# Fitting a nanobody to the strands of a DUF1934 protein

This site on a DUF1934 domain-containing protein from Brevibacillus mixes hydrophobic side chains with acids, histidines and exposed backbone, spread over several strands and their loops. A binder has to cover the nonpolar surface while compensating the polar groups for the water it displaces.

Target sequence: MQEVQVELTSRHKMYDEWQEDTHQYLGCCTQKGSDWYLTYKEQMEGAGEVNTVWKFSQQSISLLRQGAIQTKQRFQKGETDRTTYHSPHGIFSMEINVYKMKRNDENERPSVIQISYQLWLNEQYAGDHEISLQISWQ

Starting nanobody (VHH): EVQLQASGGGLVQAGGSLRLSCAASRSKFKPFMMGWYRQAPGKQRELVASITVYGITIYPDSVKGRFAISRDNAENTVYLQMNSLKPEDTAVYYCNTSDGFTDFFWGQGTQVTVSS

Folding the sequences together gives this model.
Amino acid sequence: MQEVQVELTSRHKMYDEWQEDTHQYLGCCTQKGSDWYLTYKEQMEGAGEVNTVWKFSQQSISLLRQGAIQTKQRFQKGETDRTTYHSPHGIFSMEINVYKMKRNDENERPSVIQISYQLWLNEQYAGDHEISLQISWQ
Amino acid sequence: EVQLQASGGGLVQAGGSLRLSCAASRSKFKPFMMGWYRQAPGKQRELVASITVYGITIYPDSVKGRFAISRDNAENTVYLQMNSLKPEDTAVYYCNTSDGFTDFFWGQGTQVTVSS
């Protein structure tokens, strides 16, 4: 288990404008077989604490959030994923279609991840979204 | 840093209607999600309605068909039209906004009282 610094940038497009938000966390990385796991805690203002786990596999990346919000998303280019999203605003069915996915490793460890996807909530289009994750190894 | 001003509460007879409003005042904040909650004395706060910037709505069964949520995206304002009000709708009503999936901002509540 190794401590890392994490920078998470989330973007979504509203009215032809991108709106973005960036957060920084202290996280832990662990390798299990060929997979890497990143864990950290998110403090979501007005909602509470979320325990967050990323899994980096050879062909896909998954994101699990548990706590003030709850979801499990699987990202794989060209694939559609269906899940649920539990939030203070209610429970949504969530469908994502990943159309761009980039991963750069540093010394065979995940370092930069970029995921672009289309989002549907309750079967209605909810825009283009991007996640950018930067992991800084010590 | 986001300020939310809820208004439109008051006293109304059963079967009556009220319209609540809540504006998110902050020059660069654009809410992705907005919603209404209520809390009666001695009860937990509960979701009443929510709406995304794209107009996707959620209603619990207790208010479905009676309440309608809407929003004005240009003014960052959310509305709750409450029709066919019942005494059990008596509560403090709160609005909430979110900039996405990570930050949630609560407003001050407005009292709704429905008399029999």

Every structure and outcome here reflects how a predictive model sees the interface, and none comes from an experiment. Residues are numbered sequentially along each chain, not by an antibody scheme. Each mutant is compared with the parent sequence, meaning the best design up to that point.

## The strands facing CDR3 and CDR2

The edit p.Asp99Lys reverses a charge in the binder's CDR3, where Asp99 sits close to another acid, target Asp21. The mutant is predicted to bind far better and becomes the parent sequence. Lys99 forms a salt bridge with target Asp21, lies against Gln19 and makes backbone-mediated hydrogen bonds with His12 and Glu20. Binder Phe101 also gains contact with target Leu121. Turning repulsion into attraction is the likely source of the gain.

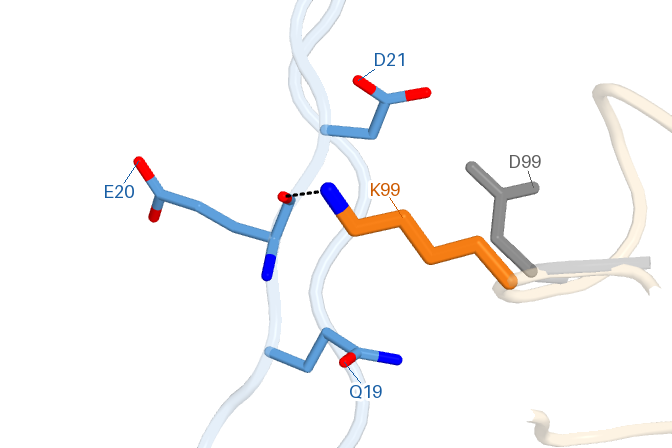
The edit p.Asp99Lys, with the old side chain in gray, the new one in orange and target Gln19, Glu20 and Asp21 in blue. Here and below, any dashes link polar atoms that lie close in one sampled model; the text follows the consensus of the predictions, so the two can differ.

In CDR2, p.Tyr54Ile replaces a tyrosine that rests on target Ala126 and Gly127 and hydrogen-bonds to the backbone of Lys13. Predicted affinity is lower, so the tyrosine stays. Ile54 touches target Gln124 and Ala126 but has no hydroxyl to offer Lys13. That loss may outweigh the contacts gained by binder Thr52 and Ile56.

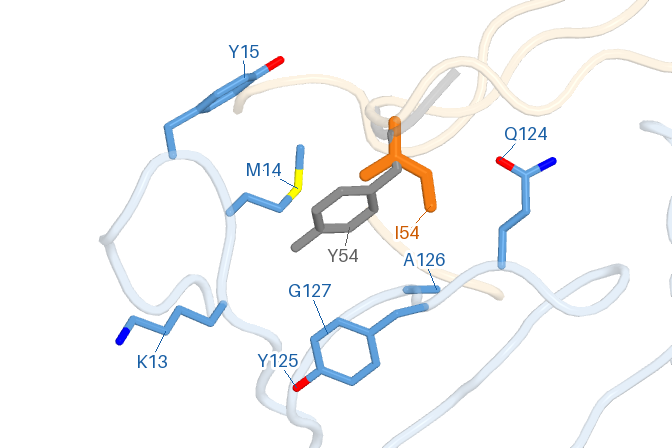
The edit p.Tyr54Ile beside target Lys13, Gln124, Ala126 and Gly127.

## Along the CDR3 loop

Binder Thr102 leans on target Met44, and p.Thr102Arg puts a long, positive side chain in its place. Predicted binding is about the same, and the edit is not kept. Arg102 still touches target Met44, hydrogen-bonds to His23 and Tyr25 and forms a salt bridge with Glu42. However, it also approaches the like charge of target Arg65, while binder Phe32 and Lys99 lose contacts, so gains and costs plausibly cancel.

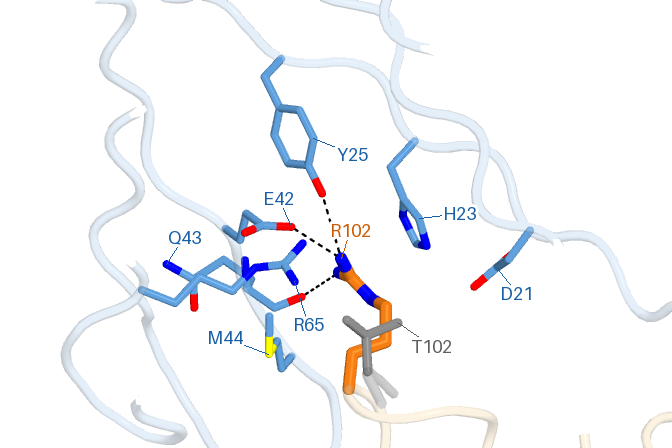
The edit p.Thr102Arg among target His23, Tyr25, Glu42, Met44 and Arg65.

At the same position, p.Thr102Ser removes a methyl group from the residue touching target Met44. The calculation has no real preference, and threonine remains. Serine keeps the Met44 contact, which suggests that the methyl contributes little.

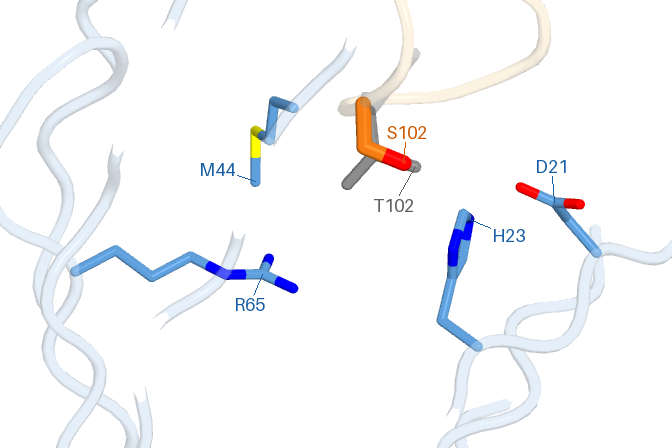
The edit p.Thr102Ser near target His23 and Met44.

The edit p.Ser98Gly deletes a CDR3 side chain that only grazes target His89. This mutant underperforms in silico and is dropped. Gly98 makes no lasting contact, binder Phe101 loses a backbone hydrogen bond to target Tyr85, and binder Ile58 and Lys99 lose some packing. Glycine's flexibility may loosen the loop that positions other contacts.

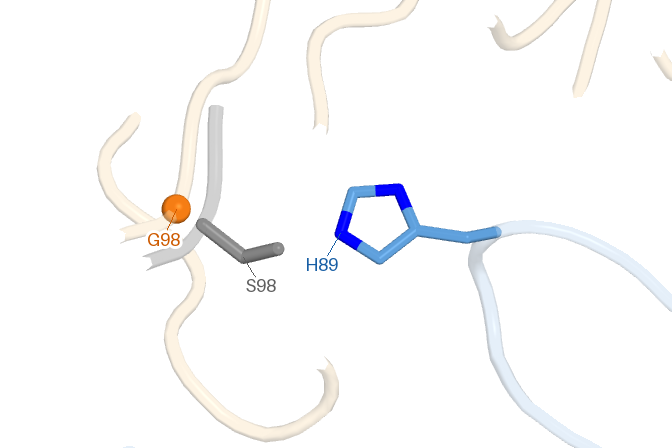
The edit p.Ser98Gly next to target His89.

Binder Phe105 lies against target Glu45, and p.Phe105Arg swaps its ring for a positive side chain. The edit is disfavored by the calculation. Arg105 hardly reaches Glu45 and forms no salt bridge, while binder Asp103 loses its packing against that residue and its hydrogen bond to the Glu45 backbone. Opposite charges seem to help only when geometry lets them pair.

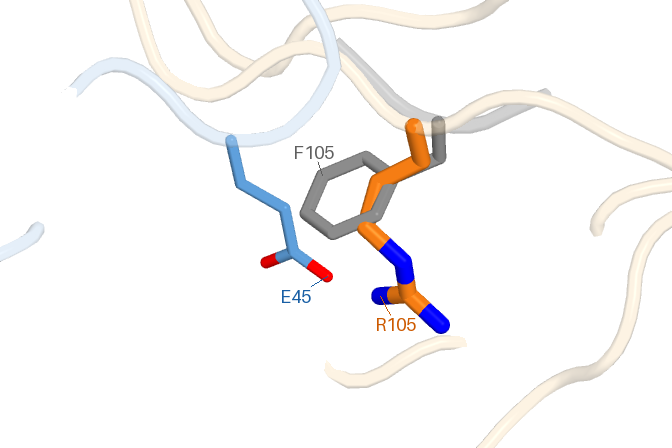
The edit p.Phe105Arg beside target Glu45.

With p.Phe105Ile, the same ring on target Glu45 gives way to a branched hydrophobic group. The mutant is predicted to bind worse, so Phe105 stays. Ile105 has no persistent contact with the target, and binder Asp103 again loses its hold on Glu45. Both substitutions suggest that the flat ring helps seat this end of CDR3.

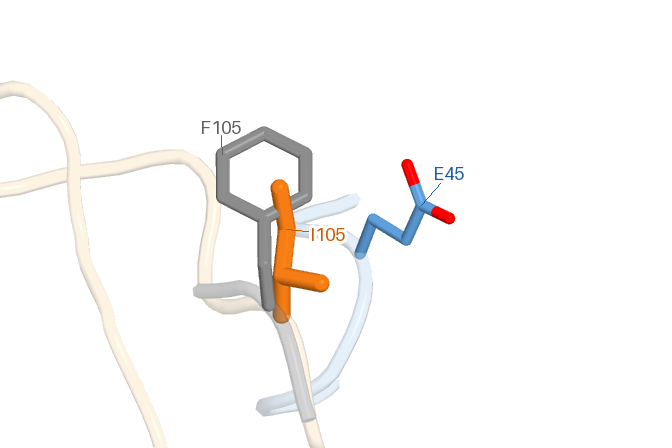
The edit p.Phe105Ile beside target Glu45.

The edit p.Gly100Leu adds a side chain where CDR3 only brushes target His12. It is predicted to boost binding and joins Lys99 in the parent sequence. The backbone of Leu100 hydrogen-bonds to target Tyr85, binder Ser98 gains a hydrogen bond to target His89, and binder Thr52 and Ile56 pick up target Phe92 and Asn122, respectively. In exchange, binder Lys30 loses its backbone bond to target Gln19, and Lys99 lets go of target His12 and Gln19. The leucine side chain shows no clear packing of its own, so the benefit may come from restricting the loop's shape.

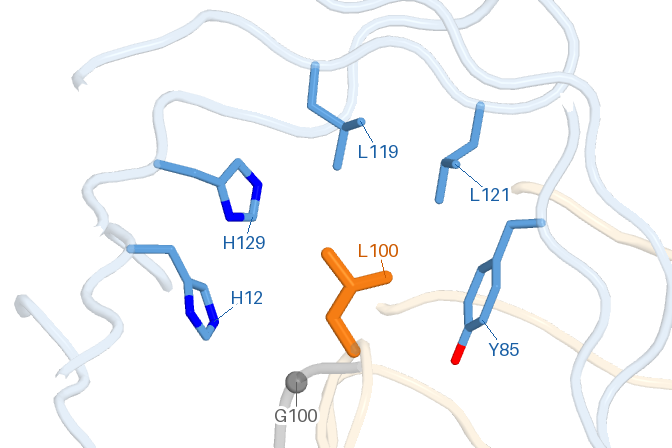
The edit p.Gly100Leu among target His12, Tyr85, Leu119, Leu121 and His129.

## CDR1 and CDR2 at the target's Tyr15 and Asn122 loops

In CDR1, p.Lys30Arg alters a residue that now rests against target Met14 and Tyr15. Predicted affinity is essentially unchanged, and lysine is retained. Arginine touches the same residues and carries the same charge, which probably explains the tie.

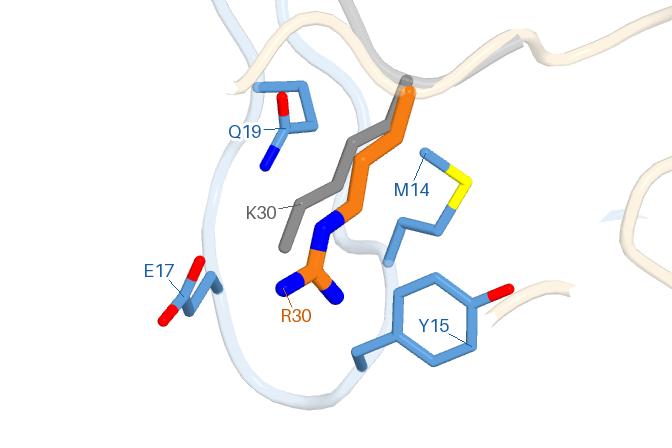
The edit p.Lys30Arg near target Met14, Tyr15, Glu17 and Gln19.

Binder Val53 meets target Met14 and Tyr15 from CDR2, and p.Val53Ala shortens it. The mutant performs on a par with the parent sequence in silico and is not carried forward. Ala53 keeps Met14 but loses Tyr15, while binder Tyr54 gains contact with target Tyr125. Either the lost contact matters little or the new one offsets it.

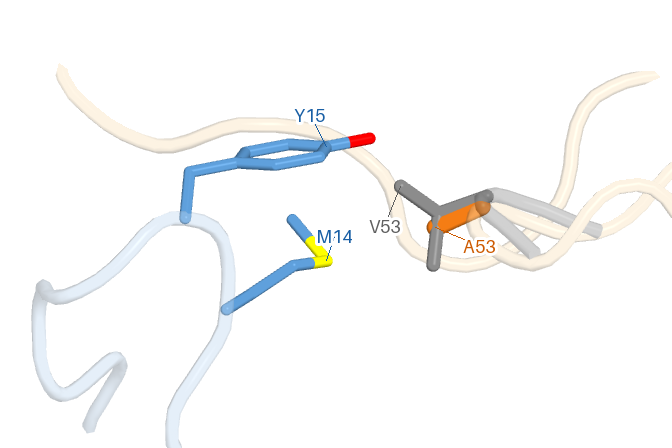
The edit p.Val53Ala against target Met14 and Tyr15.

The edit p.Tyr54Ile recurs in the Leu100 background, where Tyr54 covers target Ala126 and Gly127 without bonding to Lys13. This time the calculation rates mutant and parent sequence about equally, and tyrosine stays. Ile54 again touches target Gln124 and Ala126, while binder Phe32 loses target His129 and binder Tyr37 loses its bond to the His89 backbone. The earlier penalty may have depended on the Lys13 hydrogen bond, which is no longer there to lose.

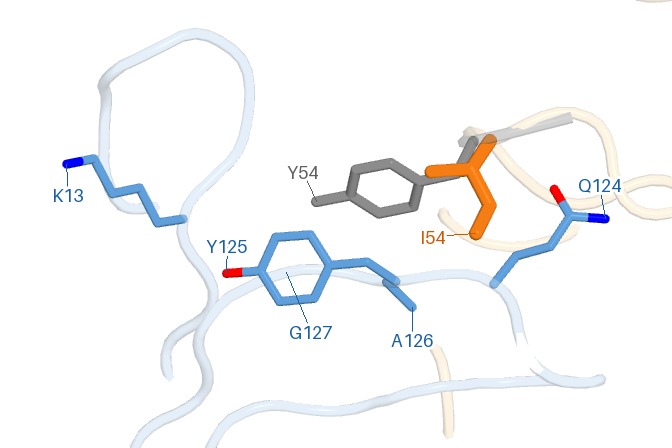
The edit p.Tyr54Ile with target Lys13, Gln124, Tyr125, Ala126 and Gly127.

Ile56 in CDR2 nestles against target Leu121, Asn122 and Gln124, and p.Ile56Pro replaces it with a ring tied to the backbone. Predicted affinity is far lower, and the edit is discarded. Pro56 retains only Gln124, although binder Phe104 gains contact with target Met44. Lost packing is a likely cause, perhaps compounded by proline's constraint on the backbone.

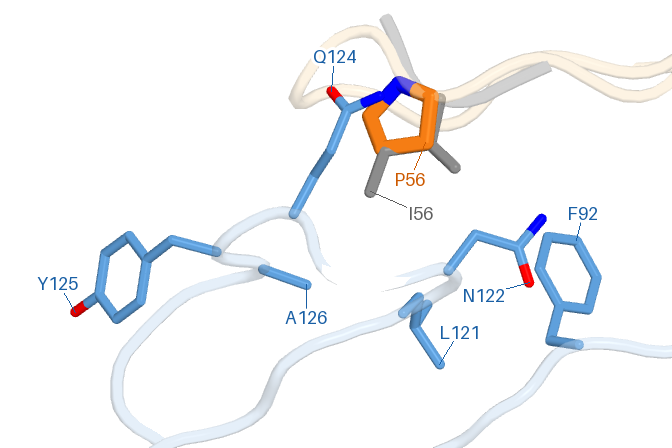
The edit p.Ile56Pro facing target Phe92, Leu121, Asn122 and Gln124.

The edit p.Ile56Val trims one carbon from the same side chain on target Leu121, Asn122 and Gln124. It is predicted to diminish binding, so isoleucine remains. Val56 keeps the polar neighbors but falls short of Leu121, and binder Thr102 loses contact with target His23. Both mutants at position 56 lose Leu121, which points to that hydrophobic contact as the valuable one.

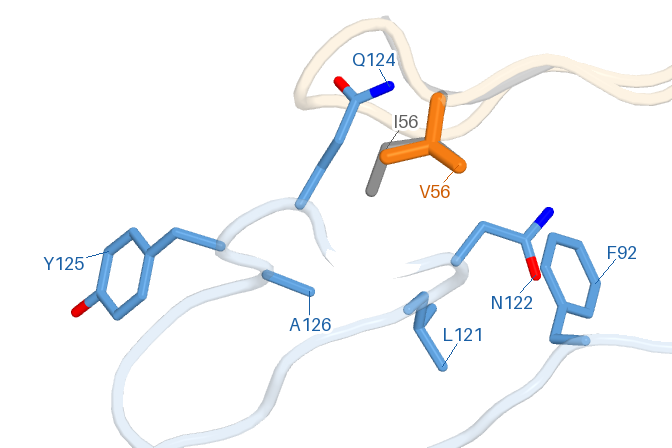
The edit p.Ile56Val facing target Leu121, Asn122 and Gln124.

## Aromatic rings over the strands

In CDR1, p.Phe32Tyr adds a hydroxyl to a ring that touches target His12, Leu121 and His129. The calculation favors neither version, and the parent sequence is unchanged. Tyr32 keeps the histidine contacts and trades Leu121 for a hydrogen bond to the backbone of target Ala126, apparently an even exchange.

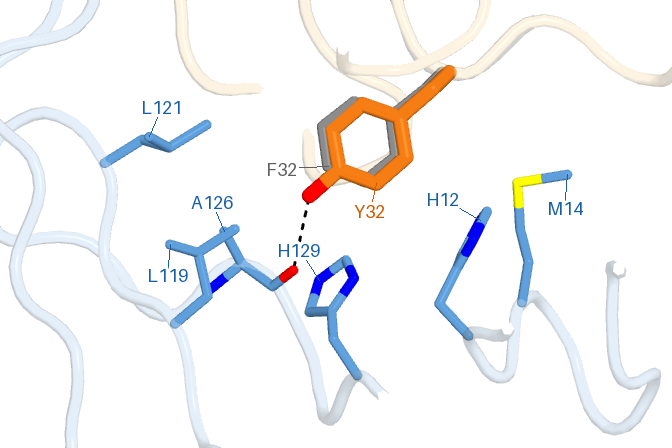
The edit p.Phe32Tyr among target His12, Leu121, Ala126 and His129.

Phe101 in CDR3 sits among target Ile69, Thr71, Tyr85 and Met94, and p.Phe101Leu makes it aliphatic. The mutant is strongly disfavored by the calculation and is not kept. Of those partners, Leu101 touches only Tyr85, to which its backbone also hydrogen-bonds. Binder Leu100 gives up its own Tyr85 bond and meets target Ser10 and His12, while binder Thr52 and Thr102 lose contacts and Lys30 regains its bond to target Gln19. Leucine probably cannot span this largely hydrophobic patch, leaving the loop to rearrange.

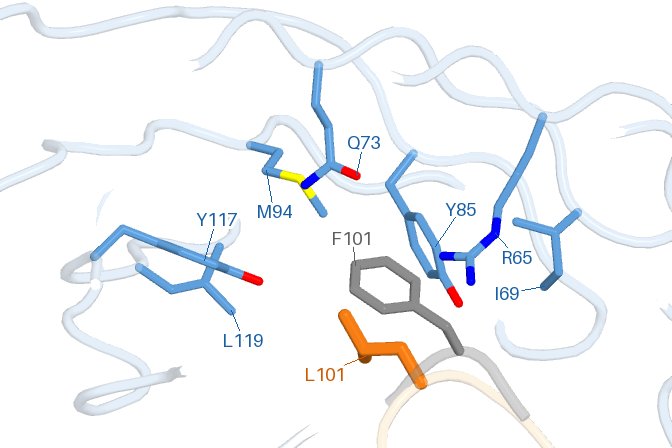
The edit p.Phe101Leu among target Ile69, Tyr85, Met94, Tyr117 and Leu119.

## The interface as a whole

The best design carries p.Asp99Lys and p.Gly100Leu. It is predicted to bind far better than the starting nanobody, and its interface is modelled with confidence.

Final sequence: EVQLQASGGGLVQAGGSLRLSCAASRSKFKPFMMGWYRQAPGKQRELVASITVYGITIYPDSVKGRFAISRDNAENTVYLQMNSLKPEDTAVYYCNTSKLFTDFFWGQGTQVTVSS

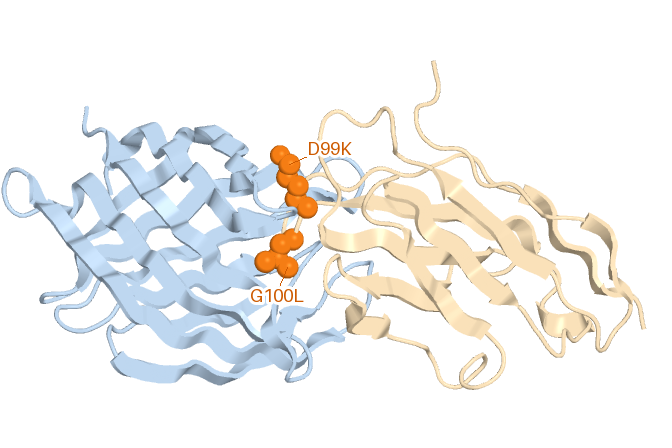
The final complex, with the target in pale blue, the binder in pale orange and the side chains from p.Asp99Lys and p.Gly100Leu as orange spheres.

The predictions favor a binder with a positive side chain at position 99 to pair with target Asp21, an aromatic ring at 101 spanning target Ile69, Tyr85 and Met94, and an isoleucine at 56 that reaches target Leu121. They also prefer Leu100 and Ser98 to glycine, and Phe105 to arginine or isoleucine, probably because these residues hold CDR3 in place. Binder Tyr37, Ser50, Asn96, Phe104 and Trp106 engage the target loops around His89 and Gly46, though no mutant tests their importance.

Binder positions 30, 32, 53 and 102 tolerate the substitutions tried without predicted gain, and position 54 tolerates isoleucine only in the Leu100 background. The calculations argue against an acid facing target Asp21, glycine at 98 or 100, proline at 56, and smaller side chains at 56 or 101, even when the swap looks conservative.